A proline, set in a loop between a cysteine and a glycine, sits amid the site chosen on this target, a 4Fe-4S dicluster domain-containing protein from Eubacteriales. The binder was a helical miniprotein of 75 residues. All structures and outcomes here are computed predictions, untested by experiment.

Target sequence: MSANKTHPWTILLECRQQIPCDPCTTACKTGAITMEHLTDCPTFHPEKCVGCKLCVAACPGQAIFFQVPDAGDGQATVTFPYEYLPLPVVGQEVSAVDAFGQPVCAAVVDAVEQRPAFDRTALVTLRFPAEYREQVRFLKRLTREVG

Starting binder sequence: GLAEEVMAKYHFVRRMAKHLRKKPKSKAKEEMLAVAKLNLIFMAENIDKLEEYDRAEWRVKYKEVLGMYLEVKNQ

Backbone model:
Amino acid sequence: MSANKTHPWTILLECRQQIPCDPCTTACKTGAITMEHLTDCPTFHPEKCVGCKLCVAACPGQAIFFQVPDAGDGQATVTFPYEYLPLPVVGQEVSAVDAFGQPVCAAVVDAVEQRPAFDRTALVTLRFPAEYREQVRFLKRLTREVG
Amino acid sequence: GLAEEVMAKYHFVRRMAKHLRKKPKSKAKEEMLAVAKLNLIFMAENIDKLEEYDRAEWRVKYKEVLGMYLEVKNQ
Repeated sequence: MSANKTHPWTILLECRQQIPCDPCTTACKTGAITMEHLTDCPTFHPEKCVGCKLCVAACPGQAIFFQVPDAGDGQATVTFPYEYLPLPVVGQEVSAVDAFGQPVCAAVVDAVEQRPAFDRTALVTLRFPAEYREQVRFLKRLTREVG
Repeated sequence: GLAEEVMAKYHFVRRMAKHLRKKPKSKAKEEMLAVAKLNLIFMAENIDKLEEYDRAEWRVKYKEVLGMYLEVKNQ
């Protein structure tokens, strides 16, 4: 069983820093993200998750991802905050990287979401070959235009 | 590189301070605010090491998040 059977997407909680931090538990309005101790990696309860992505935007450490593990045609998607300028545009081919910034594969920008609830944080969604879904977490920072 | 690290600290403080502004006083809030302060200190210690053309922008960003931090600290 590859994905949550109640919906096609999941939330990846990859906080490893063990610092006092709880914005994700407050951002989540359904109780799908909980923690026992302030310094612990939180626990995800997929049956309570409604896919709003508020936790992705709220995480100060950028350690939370919205993922569609099987998006059809052998592809997956991942959504993450992107905090650099220029922002990518939908349809743009980019270099996908892992959580440590190491190159993984080519990807296409599937969405760029800017909503008031995300508080000036842009959420970027990449579409890429599903075989890389365990690795892809961000995109290689776009180069500033040189005049 | 250093510019990316400074940017990450800026966004950490911005998101954390905004989150904490809404929370009542507690030990947990104080602990999280202390983490935000460490991120501010990193910015303060490293902005002048950046390329000269970046420094003015980063000083503005630092002032913004320092203000947000102090607003929470002084609640």

That proline is the target's Pro60. In the starting model, the binder's first helix lay across it and reached the target's Asp22, Glu83, Tyr84 and Asp119. The second helix rested against the target loop around Pro20, and the third made salt bridges to the target's Arg120 and Arg144. Each mutant carried a single edit to the best design so far, initially the starting binder.

## Mutant 1: M32Y

Predicted binding was weaker with M32Y. Met32, in the binder's second helix, had packed against the target's Pro20, Cys21, Asp22 and Leu38. Tyrosine hydrogen-bonded to the backbone of Ile19 and Pro20 but gave up Asp22 and Leu38, and the binder's Glu4 and Arg15 lost salt bridges. A rigid ring probably followed this loop less well than flexible methionine.

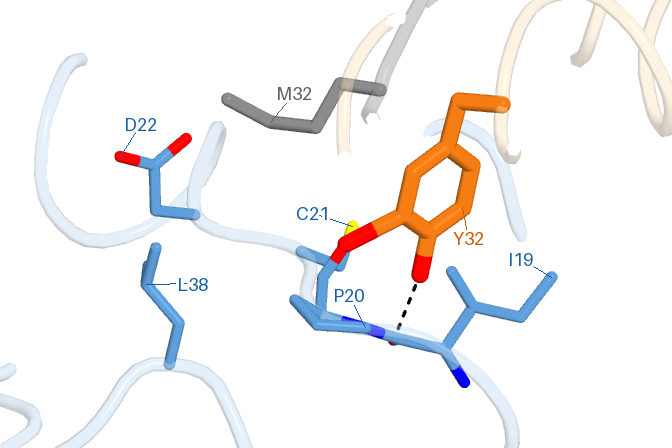
M32Y beside the target's Ile19, Pro20, Cys21, Asp22 and Leu38, with the old side chain gray, the new one orange and target residues blue. In every panel, a dashed line is a polar contact in that particular model; some don't hold up in repeat predictions, and the text doesn't count them.

## Mutant 2: E64D

E64D left predicted binding about the same. Glu64, in the binder's third helix, had formed a salt bridge with the target's Arg120. Aspartate, shorter by a methylene group, made no lasting contact with the target, which suggests that the bridge contributed little.

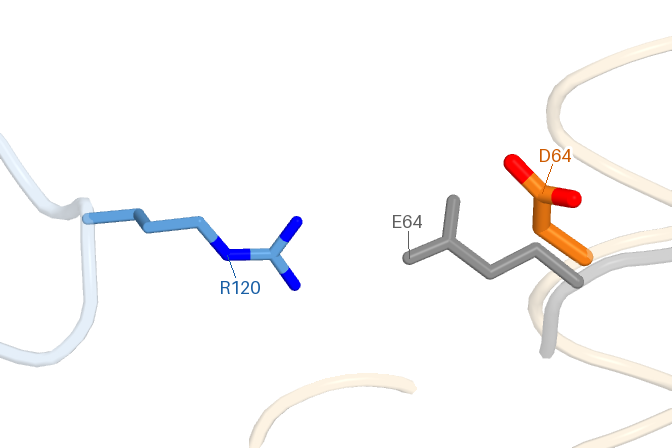
E64D near the target's Arg120.

## Mutant 3: M32K

The M32K mutant was expected to be a far weaker binder. No reliable bound arrangement emerged, so its contacts could not be read. Lysine resembles methionine in length and flexibility but ends in a charge, which would plausibly be costly against the target's nonpolar Pro20 and Leu38.

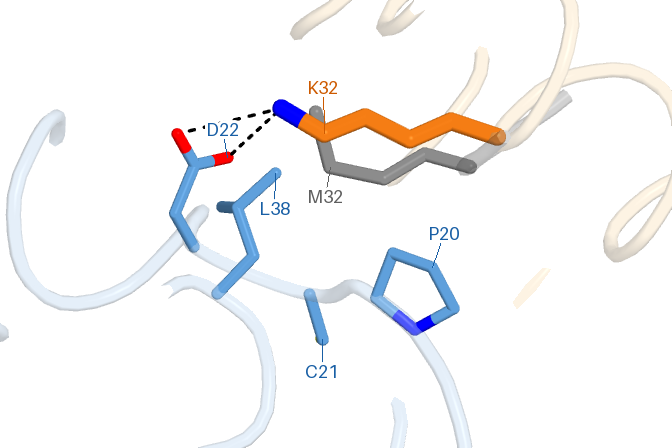
M32K with the target's Pro20, Cys21, Asp22 and Leu38.

## Mutant 4: E4F

E4F produced no clear change in predicted binding. Near the start of the binder's first helix, Glu4 had lain against the target's Tyr84 and Arg141, pairing its charge with the arginine. Phenylalanine only grazed Tyr84. The lost ion pair was apparently dispensable, and the ring found little to replace it.

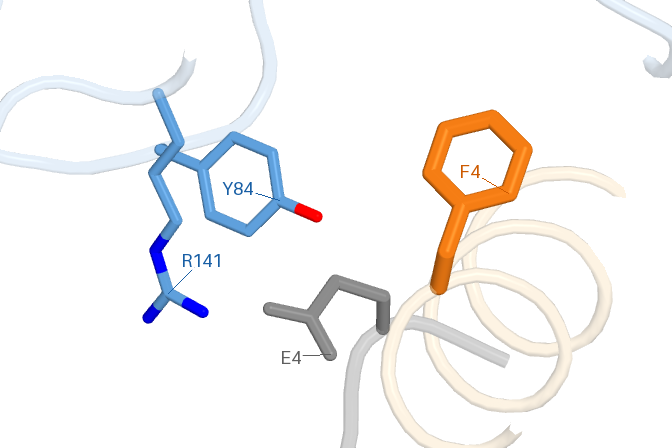
E4F alongside the target's Tyr84 and Arg141.

## Mutant 5: E4D

With E4D, predicted binding again held level. Aspartate kept the negative charge but no longer reached the target's Arg141, hydrogen-bonding to Tyr84 instead. Farther along the helix, the binder's Arg14 gained a hydrogen bond to the target's Thr121. The exchange brought no evident advantage.

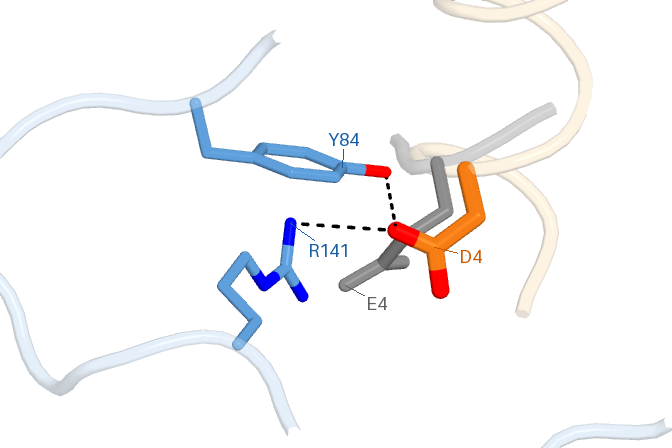
E4D next to the target's Tyr84 and Arg141.

## Mutant 6: E4K

Reversing the charge with E4K made little difference to predicted binding. The contacts with the target's Arg141 disappeared, leaving a backbone hydrogen bond with Tyr84. Since acidic, aromatic and basic residues all fared alike, the side chain at binder position 4 seemed to matter little.

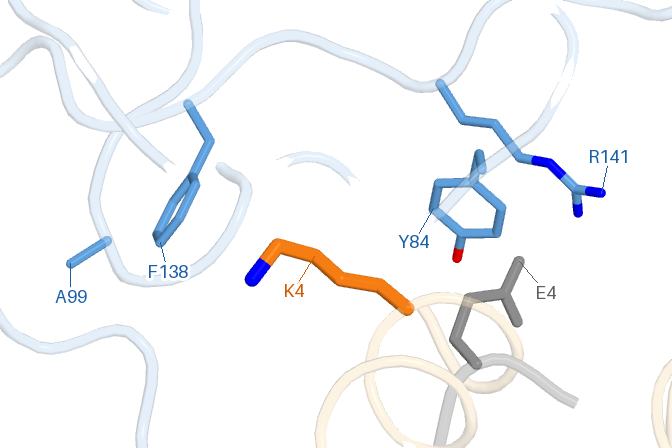
E4K among the target's Tyr84, Ala99, Phe138 and Arg141.

## Mutant 7: H19L

H19L was predicted to diminish binding greatly. His19, late in the binder's first helix, had hydrogen-bonded to the target's Asp22 while lying against that residue, Pro23 and Thr26. The leucine mutant could not be placed on the target with confidence. Leucine offers neither a flat ring nor a hydrogen-bonding group, and either might have been missed.

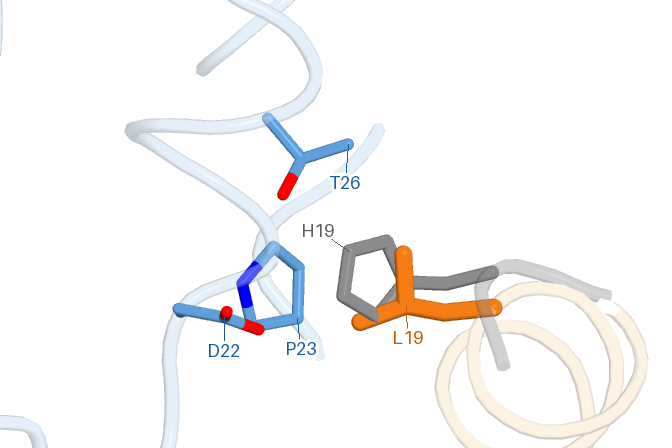
H19L with the target's Asp22, Pro23 and Thr26.

## Mutant 8: E64R

E64R brought a predicted loss in binding. The salt bridge to the target's Arg120 vanished, and the new arginine found no stable partner. Aspartate had shed the same bridge without penalty, so the likelier cause was the added positive charge near Arg120, from which the binder's Arg14 also drew away.

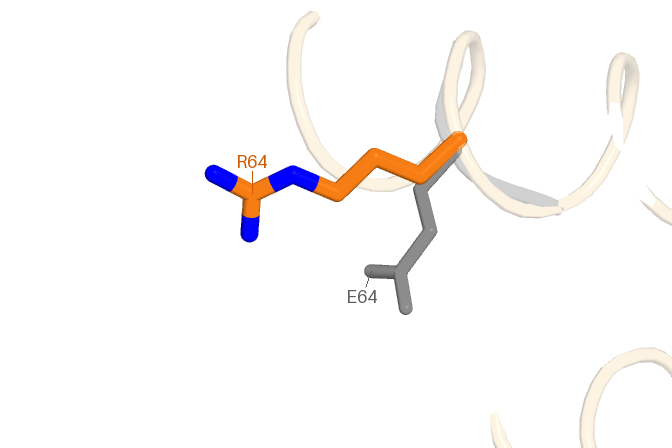
E64R, with the old binder laid onto the new pose and no target residue close enough to be drawn.

## Mutant 9: K23Y

K23Y was predicted to boost binding. Lys23, in the loop after the binder's first helix, had made a salt bridge with the target's Asp22. Tyrosine both hydrogen-bonded to that aspartate and packed against it. An exposed ion pair competes with water, so a ring that covered some surface while keeping a polar link may have been worth more. This mutant became the best design so far.

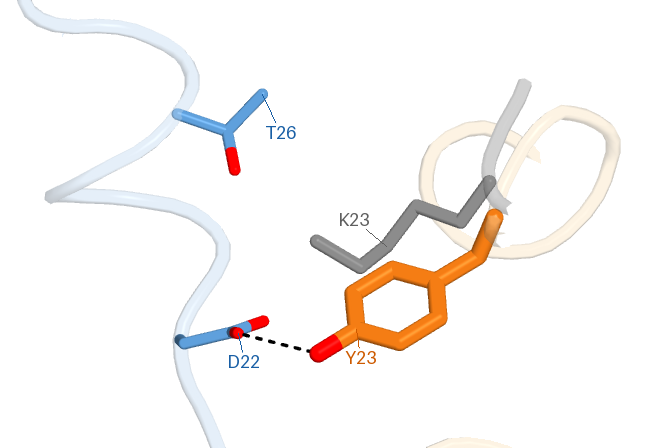
K23Y beside the target's Asp22 and Thr26.

## Mutant 10: M32W

Predicted binding was much weaker after M32W. Tryptophan lost methionine's packing against the target's Pro20, Cys21, Asp22 and Leu38 and merely brushed Ile19. The binder's Tyr23 also left Asp22, and its Arg15 lost the salt bridge to Glu83. Although new contacts appeared along the first helix, the bulky ring seemed to have dislodged the binder from this loop.

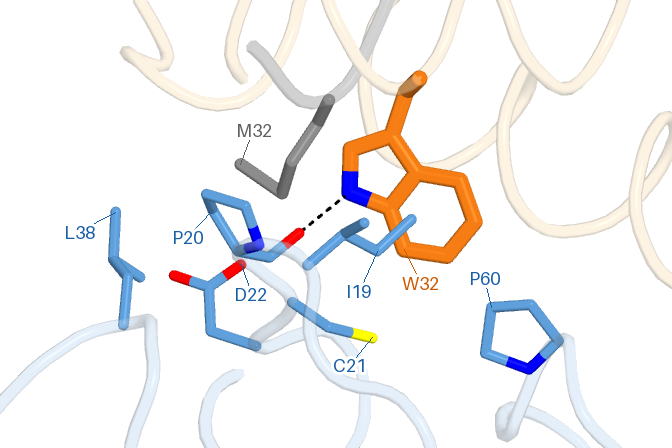
M32W with the target's Ile19, Pro20, Cys21, Asp22, Leu38 and Pro60.

## Mutant 11: H19M

H19M gave a large predicted loss. As with leucine, there was no trustworthy model of the complex. Methionine can adapt to many surfaces but cannot donate histidine's hydrogen bond to the target's Asp22. Flexibility and nonpolar bulk were apparently no substitute for the small polar ring.

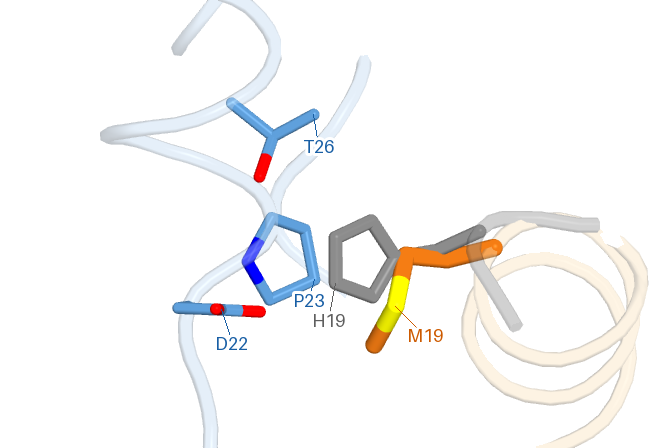
H19M near the target's Asp22, Pro23 and Thr26.

## Mutant 12: R15K

The R15K mutant was expected to be a stronger binder. Arg15, midway along the binder's first helix, had hydrogen-bonded to the backbone of the target's Ala57 and Cys59, packed on Ala58 and Pro60, and paired with Glu83. Lysine kept the Ala57 bond and Pro60 packing, lost the salt bridge, and added hydrogen bonds to Thr121 and the backbone of Phe118. Its compact ammonium group may have fitted this cluster of oxygen atoms better than a broad guanidinium. R15K joined K23Y in the best design so far.

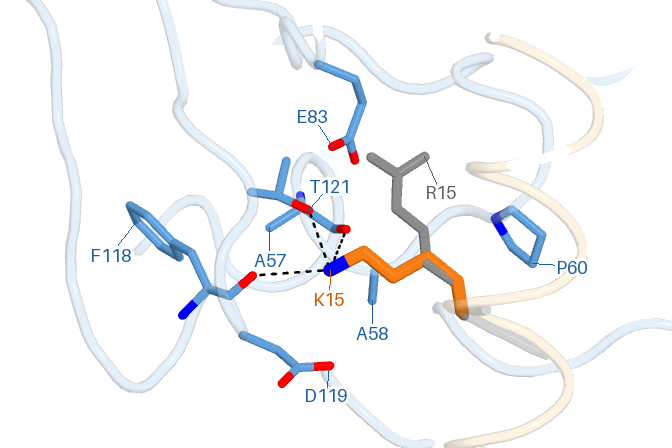
R15K amid the target's Ala57, Ala58, Pro60, Glu83, Phe118, Asp119 and Thr121.

## Mutant 13: E31Y

Predicted binding was essentially unchanged by E31Y. Glu31, in the binder's second helix, had rested on the target's Pro20, and tyrosine did likewise. Nearby, the binder's Tyr23 moved from the target's Asp22 to Thr26, while the binder's Ser26 took up a hydrogen bond to Asp22. Aromatic rings often pack well on proline, but no net benefit emerged, and Glu31 stayed.

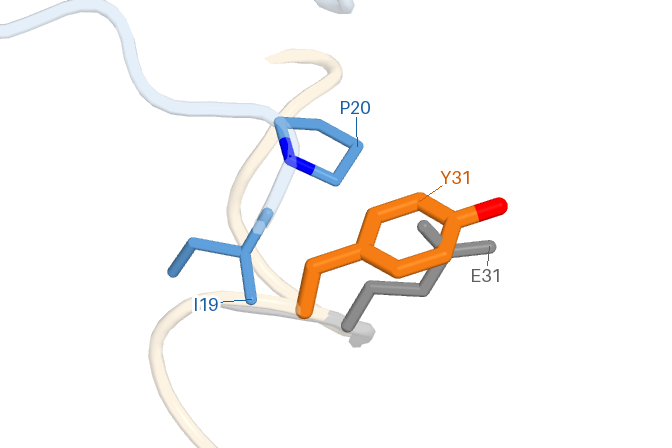
E31Y by the target's Ile19 and Pro20.

## Mutant 14: M7Q

M7Q was roughly neutral for predicted binding. Met7, in the binder's first helix, had packed on the target's Gln62, Glu83 and Tyr84. Glutamine, similar in size but polar, retained Tyr84 and hydrogen-bonded to Glu83. The new bond perhaps balanced the lost packing, and methionine was kept.

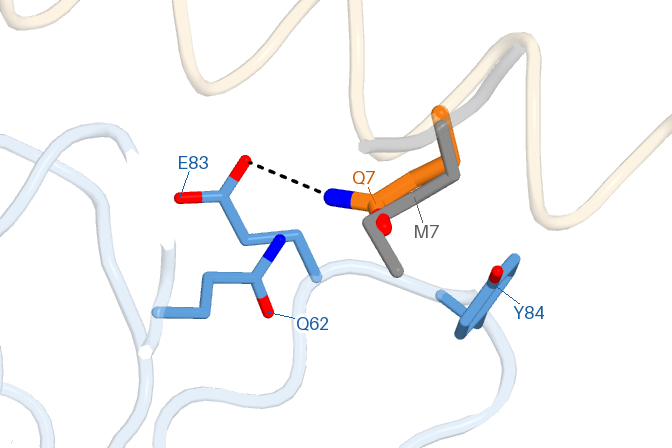
M7Q with the target's Gln62, Glu83 and Tyr84.

## Mutant 15: K15Y

K15Y was predicted to diminish binding sharply. Tyrosine packed on the target's Ala57, Ala58, Pro60 and Thr121 and preserved lysine's hydrogen bonds to Phe118 and Thr121, but lost the one to the Ala57 backbone. The binder's Tyr23 also came away from the target's Asp22. Both arginine and lysine had served better, suggesting that this spot favored a positive charge on a flexible stem.

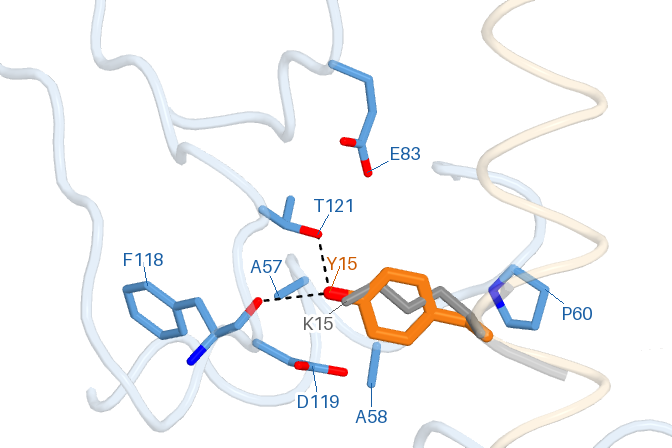
K15Y among the target's Ala57, Ala58, Pro60, Glu83, Phe118, Asp119 and Thr121.

## Mutant 16: H19Y

The H19Y mutant was expected to be a much weaker binder. Tyrosine reproduced histidine's contacts with the target's Asp22, Pro23 and Thr26 and added a hydrogen bond to Thr26, so its own contacts did not explain the result. The binder's Tyr23 did lose its hold on Asp22, but that had also happened with E31Y at no clear cost. Possibly only the smaller ring fitted without strain.

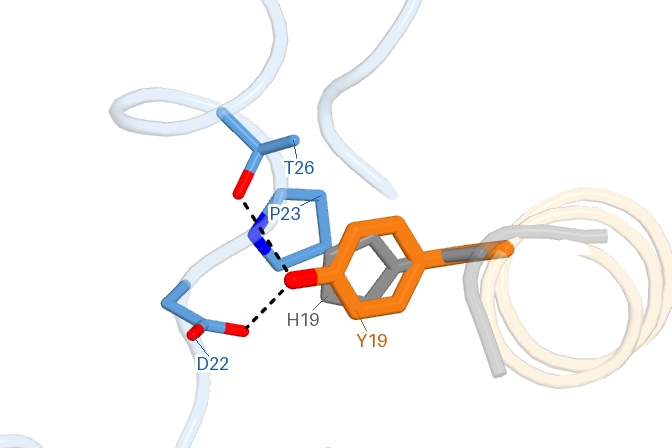
H19Y against the target's Asp22, Pro23 and Thr26.

## Mutant 17: A8R

A8R yielded a predicted gain in binding. Ala8, in the binder's first helix, had scarcely reached the target's Pro60 and Gln62. Arginine extended to the target's Phe138 and packed against it. Its long side chain and flat, charged tip suit an aromatic neighbor, and probably made use of surface beyond alanine's reach. The edit was kept.

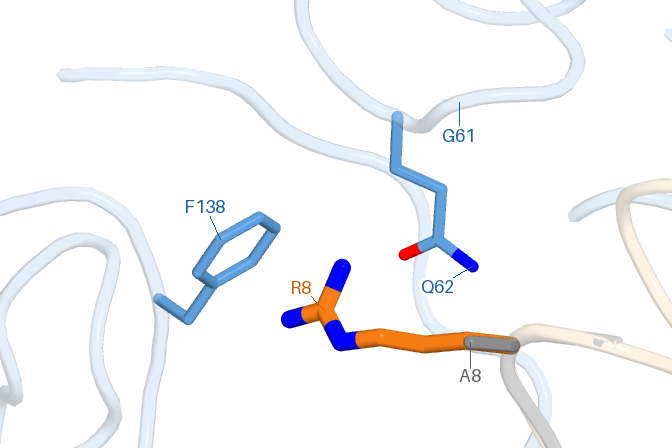
A8R near the target's Gly61, Gln62 and Phe138.

## The resulting design

The best design overall combined K23Y, R15K and A8R. Its predicted binding was far stronger than that of the starting binder, and its interface was modelled with confidence.

Final binder sequence: GLAEEVMRKYHFVRKMAKHLRKYPKSKAKEEMLAVAKLNLIFMAENIDKLEEYDRAEWRVKYKEVLGMYLEVKNQ

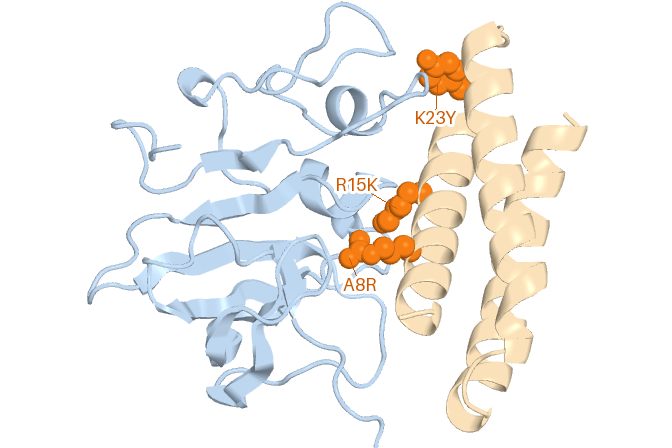
The whole final complex, with the target pale blue, the binder pale orange and the side chains that differ from the start shown as orange spheres.

## What the target wants

The predictions favored a helix laid across the target's Pro60, with binder positions 15 and 19 as anchors. Position 15 did best with lysine, bonding to Thr121 and the backbone of Ala57 and Phe118. Position 19 needed histidine against Asp22, Pro23 and Thr26. In the second helix, position 32 preferred flexible, uncharged methionine beside Pro20. Around these anchors, the predictions rewarded tyrosine at position 23 against Asp22 and arginine at position 8 against Phe138.

The binder's His11, Arg14 and Lys18 supplied further polar contacts with the target's Glu83 and Asp119, although no mutant tested their importance. Positions 4, 7 and 31 tolerated the replacements tried, and the salt bridges from positions 4 and 64 appeared expendable.

The predictions argued against aromatic rings or lysine at position 32, tyrosine at 15, leucine, methionine or tyrosine at 19, and arginine at 64. At the anchors, they favored side chains of fitting size and polarity over larger ones that simply touched more of the target.